# Substitutions in a helical minibinder against CheW

A leucine on a β-strand of the target, the chemotaxis protein CheW from Sporomusaceae, meets aromatic side chains from both helices of a 72-residue minibinder. Around it lie other nonpolar residues, glutamates and loops with accessible backbone.

Target sequence: MIEEQVVIFRIQEEEYAIPMDAIKGIITPCEIITTPAAPDYLEGIIKKDGQIIPVVRLSAKFGLVGQKAEVCHVILVQIGSQEIGIAANGIIEKFRLTATCLDASTRGRSYLGSCIRGLGEIGNGNRVIILLDIAQVFSETELAIMRKLDH

Starting binder sequence: SFDGLSKEEKKKSIKFLRRIKRAQRKKFKKFYTKYIEAGAKKDEEAYEYYLDLKDRFQDFIDWVNEMIKALQ

Co-folded model of the target and the binder:
């Protein structure tokens, strides 16, 4: 079990967490610019300080069935040299989460593969929290595609 | 693999995972009921939504069961 500061966010009926130290910022977007012929997981882009930041929809990346919810916030994360926005719907919560750490074999057997880093709970099981390994969510190929959006 | 955990650490992990499983099983039952109701109403959008949800929660429960078995 480890204890870690996280940001908790909701996608449909599930709650996910990202470590606070991976987060560069959280913004309320004025405009997300849609990009024709973009991958299904790309919500669009935002322009920040002369830079283009791709905004991704994790529900699409995970293949979740359901209605797209309105994007209320964008969680800015750094993955390697790439800054990426994660579309968030509704409440974003800071929390000191106690979670299991899963080894590579256990992660590989999960329904989300190596993207699940651990499992936490809040309120004695009332809320189950999926701790993400954000570096494992996107392949190098997907990251390369998103880098090319600058040109 | 849970190799290297003490007997007490294994017990704590199993207790934790059983709480996780109980919570997810409760949600599975809820989504299964809604899936059946959507089918009876011929509500295609709700049917596909709850079909996906119940299947994802069942997969989660199966995965937790494998972890508990590995700790025993």
């Amino acid at each position: 079990m480890i204890e870690e500061q996280v940001v908790i966010f909701r996608i449909q009926e599930e709650e996910y967490a990202i470590p606070m130290d991976a987060i560069k910022g959280i913004i309320t977007p004025c405009e997300i610019i849609t990009t024709p012929a973009a991958p299904d997981y790309l919500e669009g882009i935002i322009k920040k300080d002369g830079q283009i930041i791709p905004v991704v929809r994790l529900s699409a990346k995970f293949g979740l069935v359901g209605q797209k919810a309105e994007v209320c916030h964008v969680i800015l994360v750094q993955i390697g040299s790439q800054e990426i926005g994660i579309a968030a719907n509704g409440i974003i919560e800071k929390f000191r989460l106690t979670a299991t750490c899963l080894d590579a074999s256990t992660r590989g057997r999960s329904y989300l593969g190596s993207c699940i880093r651990g499992l936490g709970e809040i309120g004695n099981g009332n809320r189950v929290i999926i701790l993400l390994d954000i570096a494992q969510v996107f392949s190098e190929t997907e990251l390369a595609i998103m880098r090319k959006l600058d040109h | 693999s849970f190799d290297g955990l003490s007997k007490e650490e294994k017990k704590k992990s199993i207790k934790f995972l059983r709480r996780i499983k109980r919570a997810q099983r409760k949600k599975f039952k809820k989504f299964y009921t809604k899936y059946i109701e959507a089918g009876a109403k011929k509500d295609e959008e709700a049917y596909e939504y709850y079909l996906d949800l119940k299947d994802r929660f069942q997969d989660f429960i199966d995965w937790v069961n494998e972890m508990i078995k590995a700790l025993q």

All structures and effects here are computed: a model's assessment of each predicted interface decides the outcome, and nothing is measured by assay. Every substitution is in the binder, and each variant is compared with the reference, the best design up to that point.

## Helix 2 and the target's loops

Y49W enlarges Tyr49, a helix 2 residue that rests against target Gln12 and Gly66. It is predicted to hurt binding severely. Trp49 finds no steady contact and the binder shifts. Arg56 loses its hydrogen bond to target Gln12, while Phe57 and Trp63 lose their packing on target Glu14 and Thr106, respectively. The larger indole ring may not fit where tyrosine does.

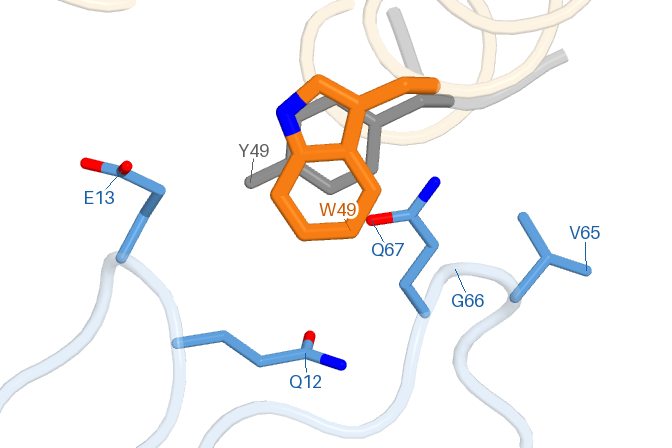
Y49W near target Gln12, Val65 and Gly66, with the old side chain in gray, the new one in orange and target residues in blue. Here and below, any dashes link polar atoms that lie close in one sampled model; only those that persist from model to model count as bonds in the text.

F60M/E66D alters helix 2 farther along, where Phe60 lies on target Tyr111, Leu119 and Ile130, and Glu66 forms a salt bridge with target Arg109. By the model's reckoning, this variant is a stronger binder than the reference, and both substitutions are carried forward. Met60 keeps Leu119 and Ile130 but leaves Tyr111, and Asp66 preserves the salt bridge. Nearby packing rearranges: binder Ile20 replaces Phe16 on target Leu119, Met67 moves from target Thr106 to Leu102, and Trp63 comes off target Arg109. Flexible methionine may let the helices settle more closely, although neither substitution is tested alone.

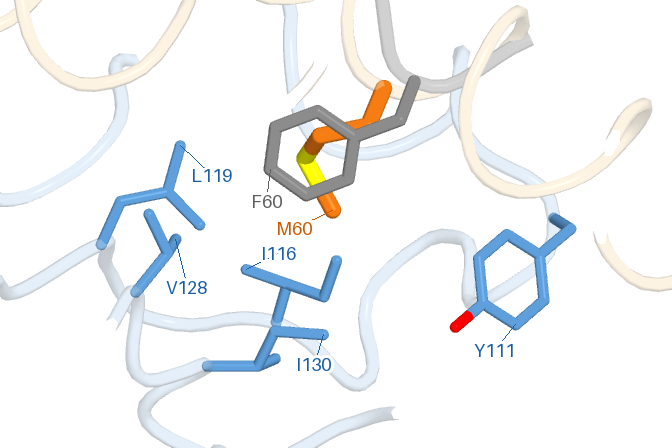
F60M among target Tyr111, Leu119 and Ile130.

## Contacts across both helices

R19L/Y49N changes one residue in each helix. Arg19 in helix 1 forms a salt bridge with target Glu121 and a hydrogen bond with Asn124, while Tyr49 touches target Gln12 and Gly66. The variant's predicted affinity sinks far below the reference, and the model cannot place it reliably. Leucine can make neither of the arginine's polar interactions, and asparagine offers less packing surface than tyrosine, so either change could be responsible.

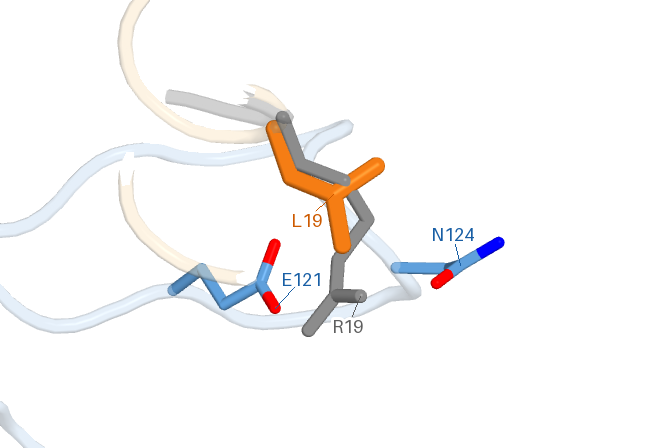
R19L beside target Glu121 and Asn124, with the variant laid onto the earlier design's pose.

Consider F16E/R56N. Phe16 in helix 1 covers target Met1, Thr98, Thr100, Gly120 and Glu121. Arg56 in helix 2 hydrogen-bonds to target Gln12, pairs with Glu14 and lies along Leu64 and Tyr111. The substitutions are expected to hurt binding greatly, and no dependable pose emerges. Glu16 would bring a negative charge close to target Glu121, while Asn56 lacks arginine's reach and charge. Both are plausible causes.

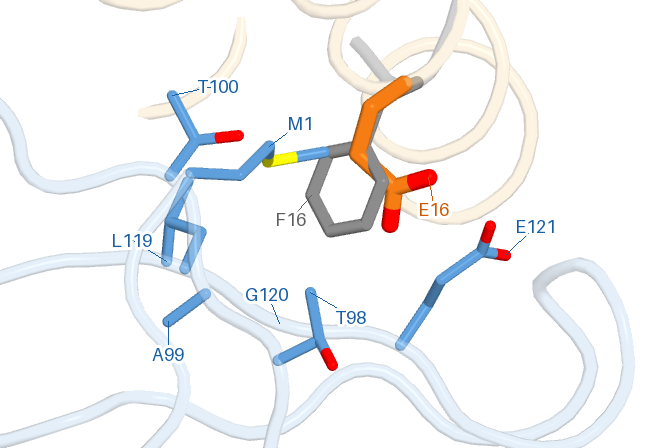
F16E near target Met1, Thr100, Gly120 and Glu121.

## Helix 1 against the strands

I20V removes one carbon from Ile20, which sits on target Leu119 and Val128. The model rates this variant a weaker binder than the reference. Val20 reaches only Val128. Binder Phe16 picks up the contact with target Leu119, and Tyr49 loses target Gln12. Isoleucine's extra length probably helps it span this nonpolar patch.

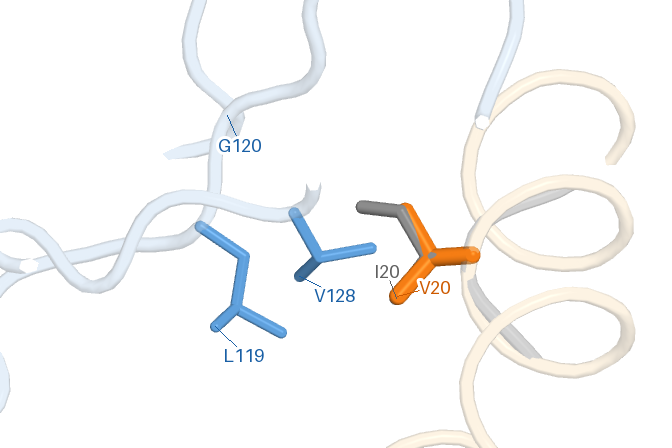
I20V against target Leu119 and Val128.

F16R puts a positive charge in place of the ring that covers target Met1, Thr98, Thr100, Gly120 and Glu121. Its predicted affinity stays about level with the reference, and it is not adopted. Arg16 retains packing on Met1 and Glu121 and hydrogen-bonds to Thr100, while binder Ile20 also comes to touch Glu121. The polar interaction may offset the reduced packing, suggesting that this position does not require an aromatic ring.

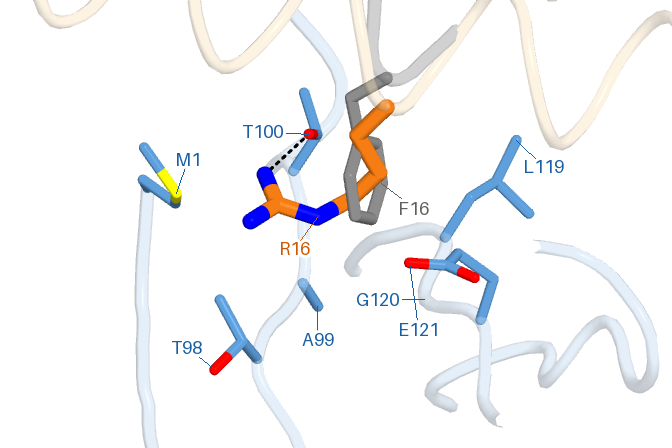
F16R beside target Met1, Thr100 and Glu121.

## The acidic edge and neighboring surfaces

K27E/E45D reverses the charge of helix 1 residue Lys27, which only grazes target Glu13, and shortens helix 2 residue Glu45, which hydrogen-bonds to target Gln67. The pair is predicted to hurt binding badly, leaving the binder's placement uncertain. Glu27 may be repelled by Glu13, and Asp45 may fall short of Gln67, but their effects cannot be separated.

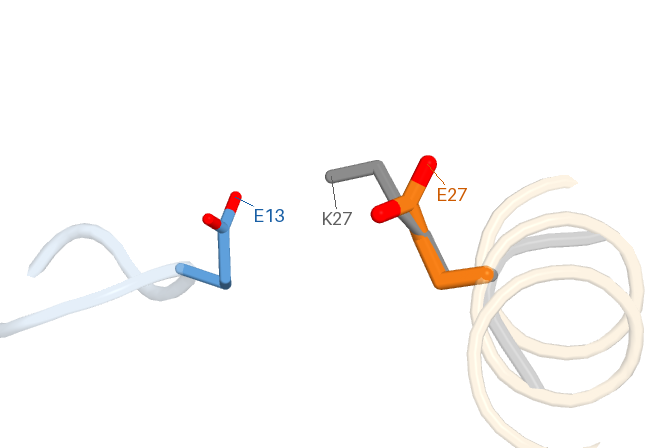
K27E near target Glu13, with the variant laid onto the earlier design's pose.

F16W/F57D replaces Phe16, on the target surface around Thr100 and Glu121, and Phe57, which lies against target Glu14 from helix 2. By the model's reckoning, the variant is a far weaker binder than the reference, with no well-defined complex. Asp57 would set one carboxylate beside another, a likely penalty, although the bulk of Trp16 could also contribute.

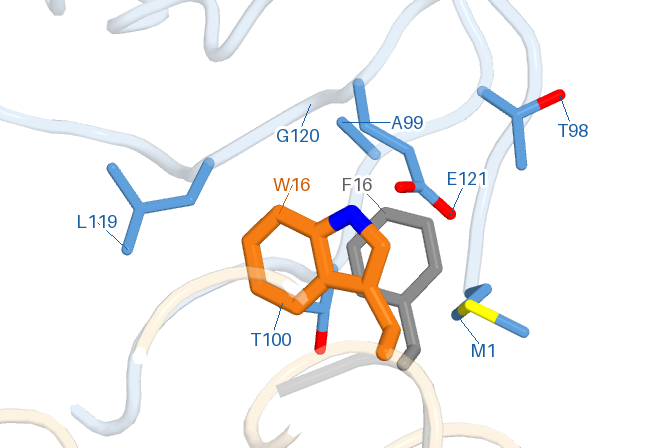
F16W near target Met1, Thr100 and Glu121, with the variant laid onto the earlier design's pose.

E48T changes a helix 2 glutamate that makes only marginal contact with target Val65. The variant's computed affinity falls below the reference. Thr48 does pack against Val65, so the contacts do not explain the decline. One possibility is that β-branched threonine suits the helix less well than glutamate.

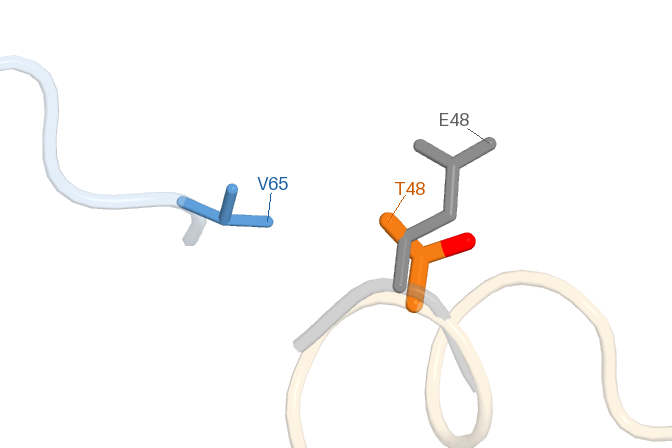
E48T next to target Val65.

Q24K/F31L modifies helix 1, where Gln24 touches target Val128 and Phe31 touches target Glu13. It is expected to hurt binding. Lys24 keeps Val128 and adds a salt bridge to target Glu14. Leu31 has no lasting contact, although binder Phe57 now touches Glu13. Losing the ring at position 31 may outweigh the new salt bridge, or the lysine may itself be costly.

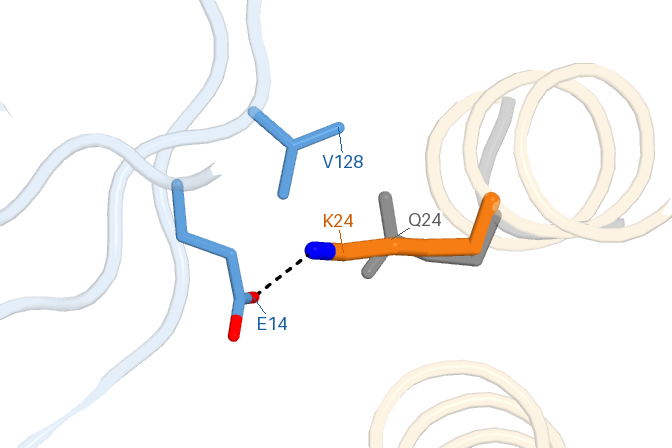
Q24K beside target Glu14 and Val128.

Y49T substitutes a small, branched residue for the tyrosine on target Gln12 and Gly66. In the model, this variant is a weaker binder than the reference. Thr49 merely brushes target Val65 and Gly66. Together with Y49W, this suggests that the site suits tyrosine's particular size and shape, since both a larger and a smaller side chain lose its packing.

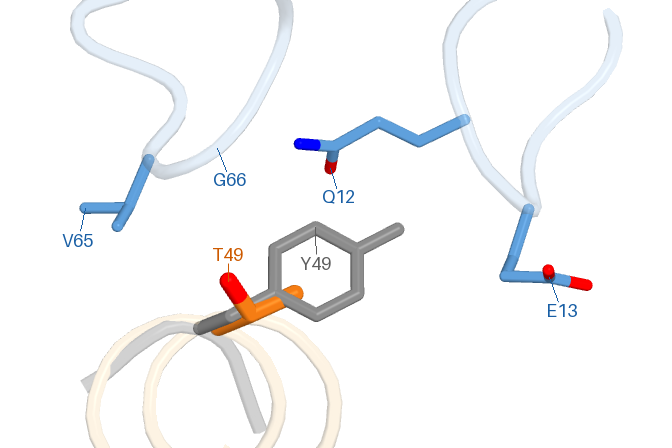
Y49T near target Gln12, Val65 and Gly66.

## The turn around target Gly125

A23N adds an amide in helix 1, where Ala23 lies just within reach of target Gly125 and Val128. The variant's predicted affinity rises above the reference, and it becomes the new reference, retaining F60M/E66D. Asn23 hydrogen-bonds to the backbone of target Gly125 and Asn126 and packs against Val128, which binder Gln24 no longer touches. The short amide probably has the right reach to satisfy backbone groups that alanine's methyl cannot.

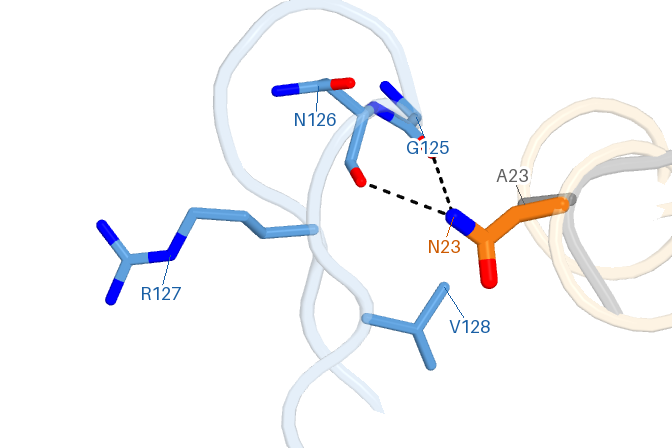
A23N beside target Gly125, Asn126 and Val128.

## The binder's N-terminal region

Consider F2L/S13F. Phe2, in the N-terminal loop, rests on target Asp103, while Ser13 in helix 1 scarcely reaches target Met1 and Thr100. The pair is predicted to hurt binding. The binder adopts a different pose, with Leu2 on target Thr106 and Phe13 on target Ile116 and Leu119. The added ring may draw helix 1 toward the nonpolar patch at the expense of the earlier fit, though Leu2 could also play a part.

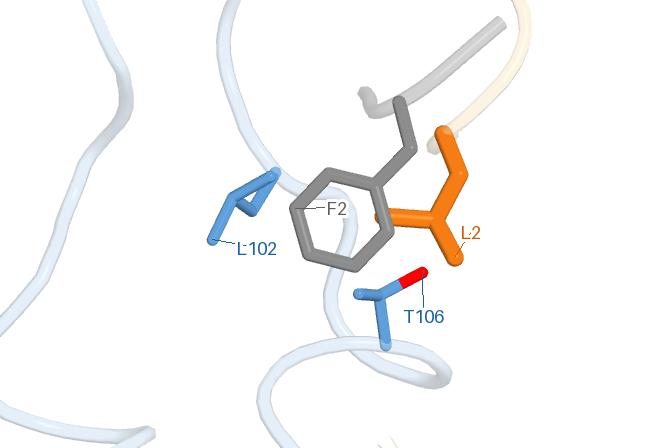
F2L near target Leu102 and Thr106, with the old binder laid onto the new pose.

S1R places a long, basic side chain at the N-terminus, where Ser1 has only slight contact with target Asp103. By the model's reckoning, the variant is a much weaker binder than the reference. Arg1 also just grazes Asp103, forming no salt bridge. Binder Gln24 regains target Val128, but Phe57 loses target Glu14, and Trp63 loses both its packing on target Thr106 and its hydrogen bond to that residue's backbone. These losses may account for the decline, although the local contacts do not show why they occur.

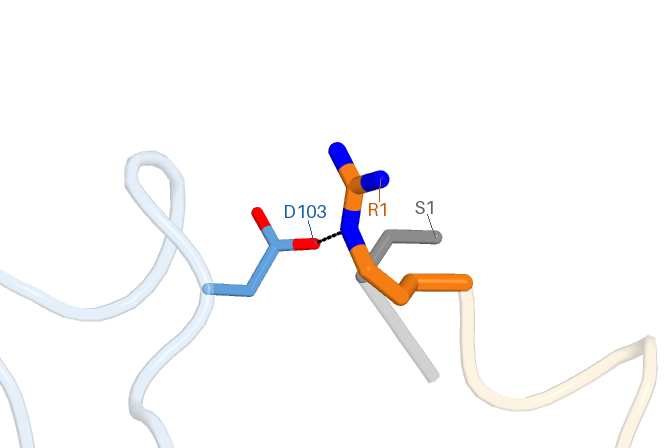
S1R next to target Asp103.

## Around target Glu14

R22Y/F57H changes Arg22, a helix 1 residue with no persistent target contact, and Phe57, which packs against target Glu14. The variant's expected affinity sinks far below the reference, and its position on the target is unresolved. Histidine is smaller and more polar than phenylalanine and may pack poorly here. That would agree with F16W/F57D, but neither variant isolates position 57.

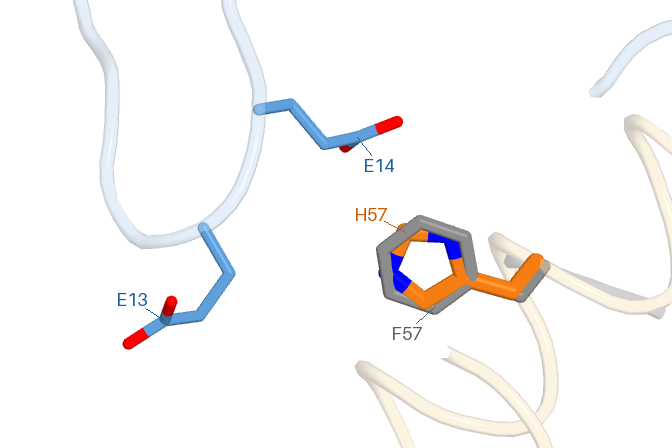
F57H near target Glu13 and Glu14, with the variant laid onto the earlier design's pose.

R56K keeps the positive charge of the residue that hydrogen-bonds to target Gln12, pairs with Glu14 and lies along Leu64 and Tyr111. It is predicted to hurt binding severely. Lys56 retains the packing but makes neither polar interaction. Binder Asp52 also loses its hydrogen bond to the backbone of target Val65, and Glu45 and Phe2 lose packing on target Gln67 and Asp103, respectively. The Ser1 backbone gains a hydrogen bond to target Asp103 and Tyr49 gains target Val65, evidently without compensating. Arginine's broad guanidinium group can probably engage Gln12 and Glu14 together in a way that lysine, or the asparagine tried earlier, cannot.

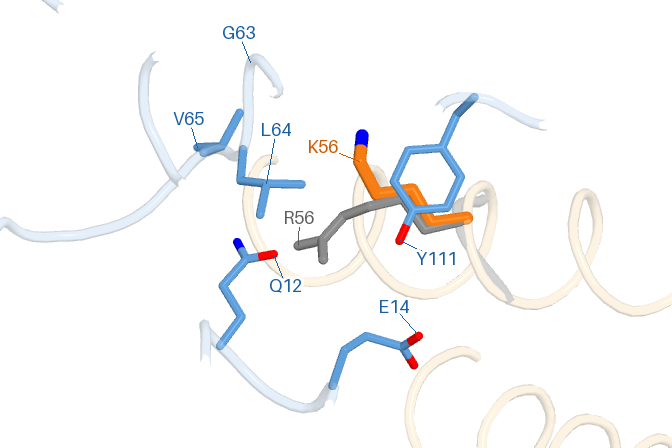
R56K among target Gln12, Glu14, Leu64 and Tyr111.

## The resulting design

The best design overall is A23N/F60M/E66D. It is predicted to bind far better than the starting design, and its interface is modelled with confidence.

Final binder sequence: SFDGLSKEEKKKSIKFLRRIKRNQRKKFKKFYTKYIEAGAKKDEEAYEYYLDLKDRFQDMIDWVNDMIKALQ

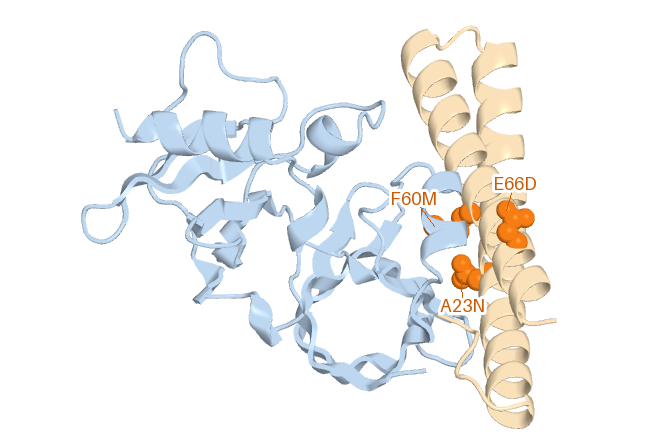
The final complex, with the target in pale blue, the binder in pale orange and the side chains that differ from the start as orange spheres.

## What the predictions favor for this target

The predictions favor nonpolar side chains of sufficient reach around target Leu119. Binder Ile20 spans target Leu119 and Val128, and Met60, adopted together with Asp66, covers target Leu119 and Ile130. Trp63, never substituted, packs on target Leu102, Thr106, Ser110, Ile116 and Leu119 and hydrogen-bonds to the Thr106 backbone. Binder position 16 accepts either phenylalanine or arginine.

Around this center, the model favors precisely shaped side chains: arginine at binder position 56 for target Gln12 and Glu14, asparagine at 23 for the backbone of target Gly125 and Asn126, and tyrosine at 49 against target Gln12. Less direct evidence supports keeping binder Arg19 opposite target Glu121, Glu45 at target Gln67, an acidic residue at 66 opposite target Arg109, and Phe31 and Phe57 against target Glu13 and Glu14.

The predictions argue against shortening binder Ile20, exchanging Arg56 for lysine, resizing Tyr49, and placing arginine at position 1 or threonine at 48. Acidic residues facing the target's glutamates also appear unfavorable, although they are tested only in paired substitutions. An added contact is not enough in itself, since several variants gain one and are still predicted to bind more weakly.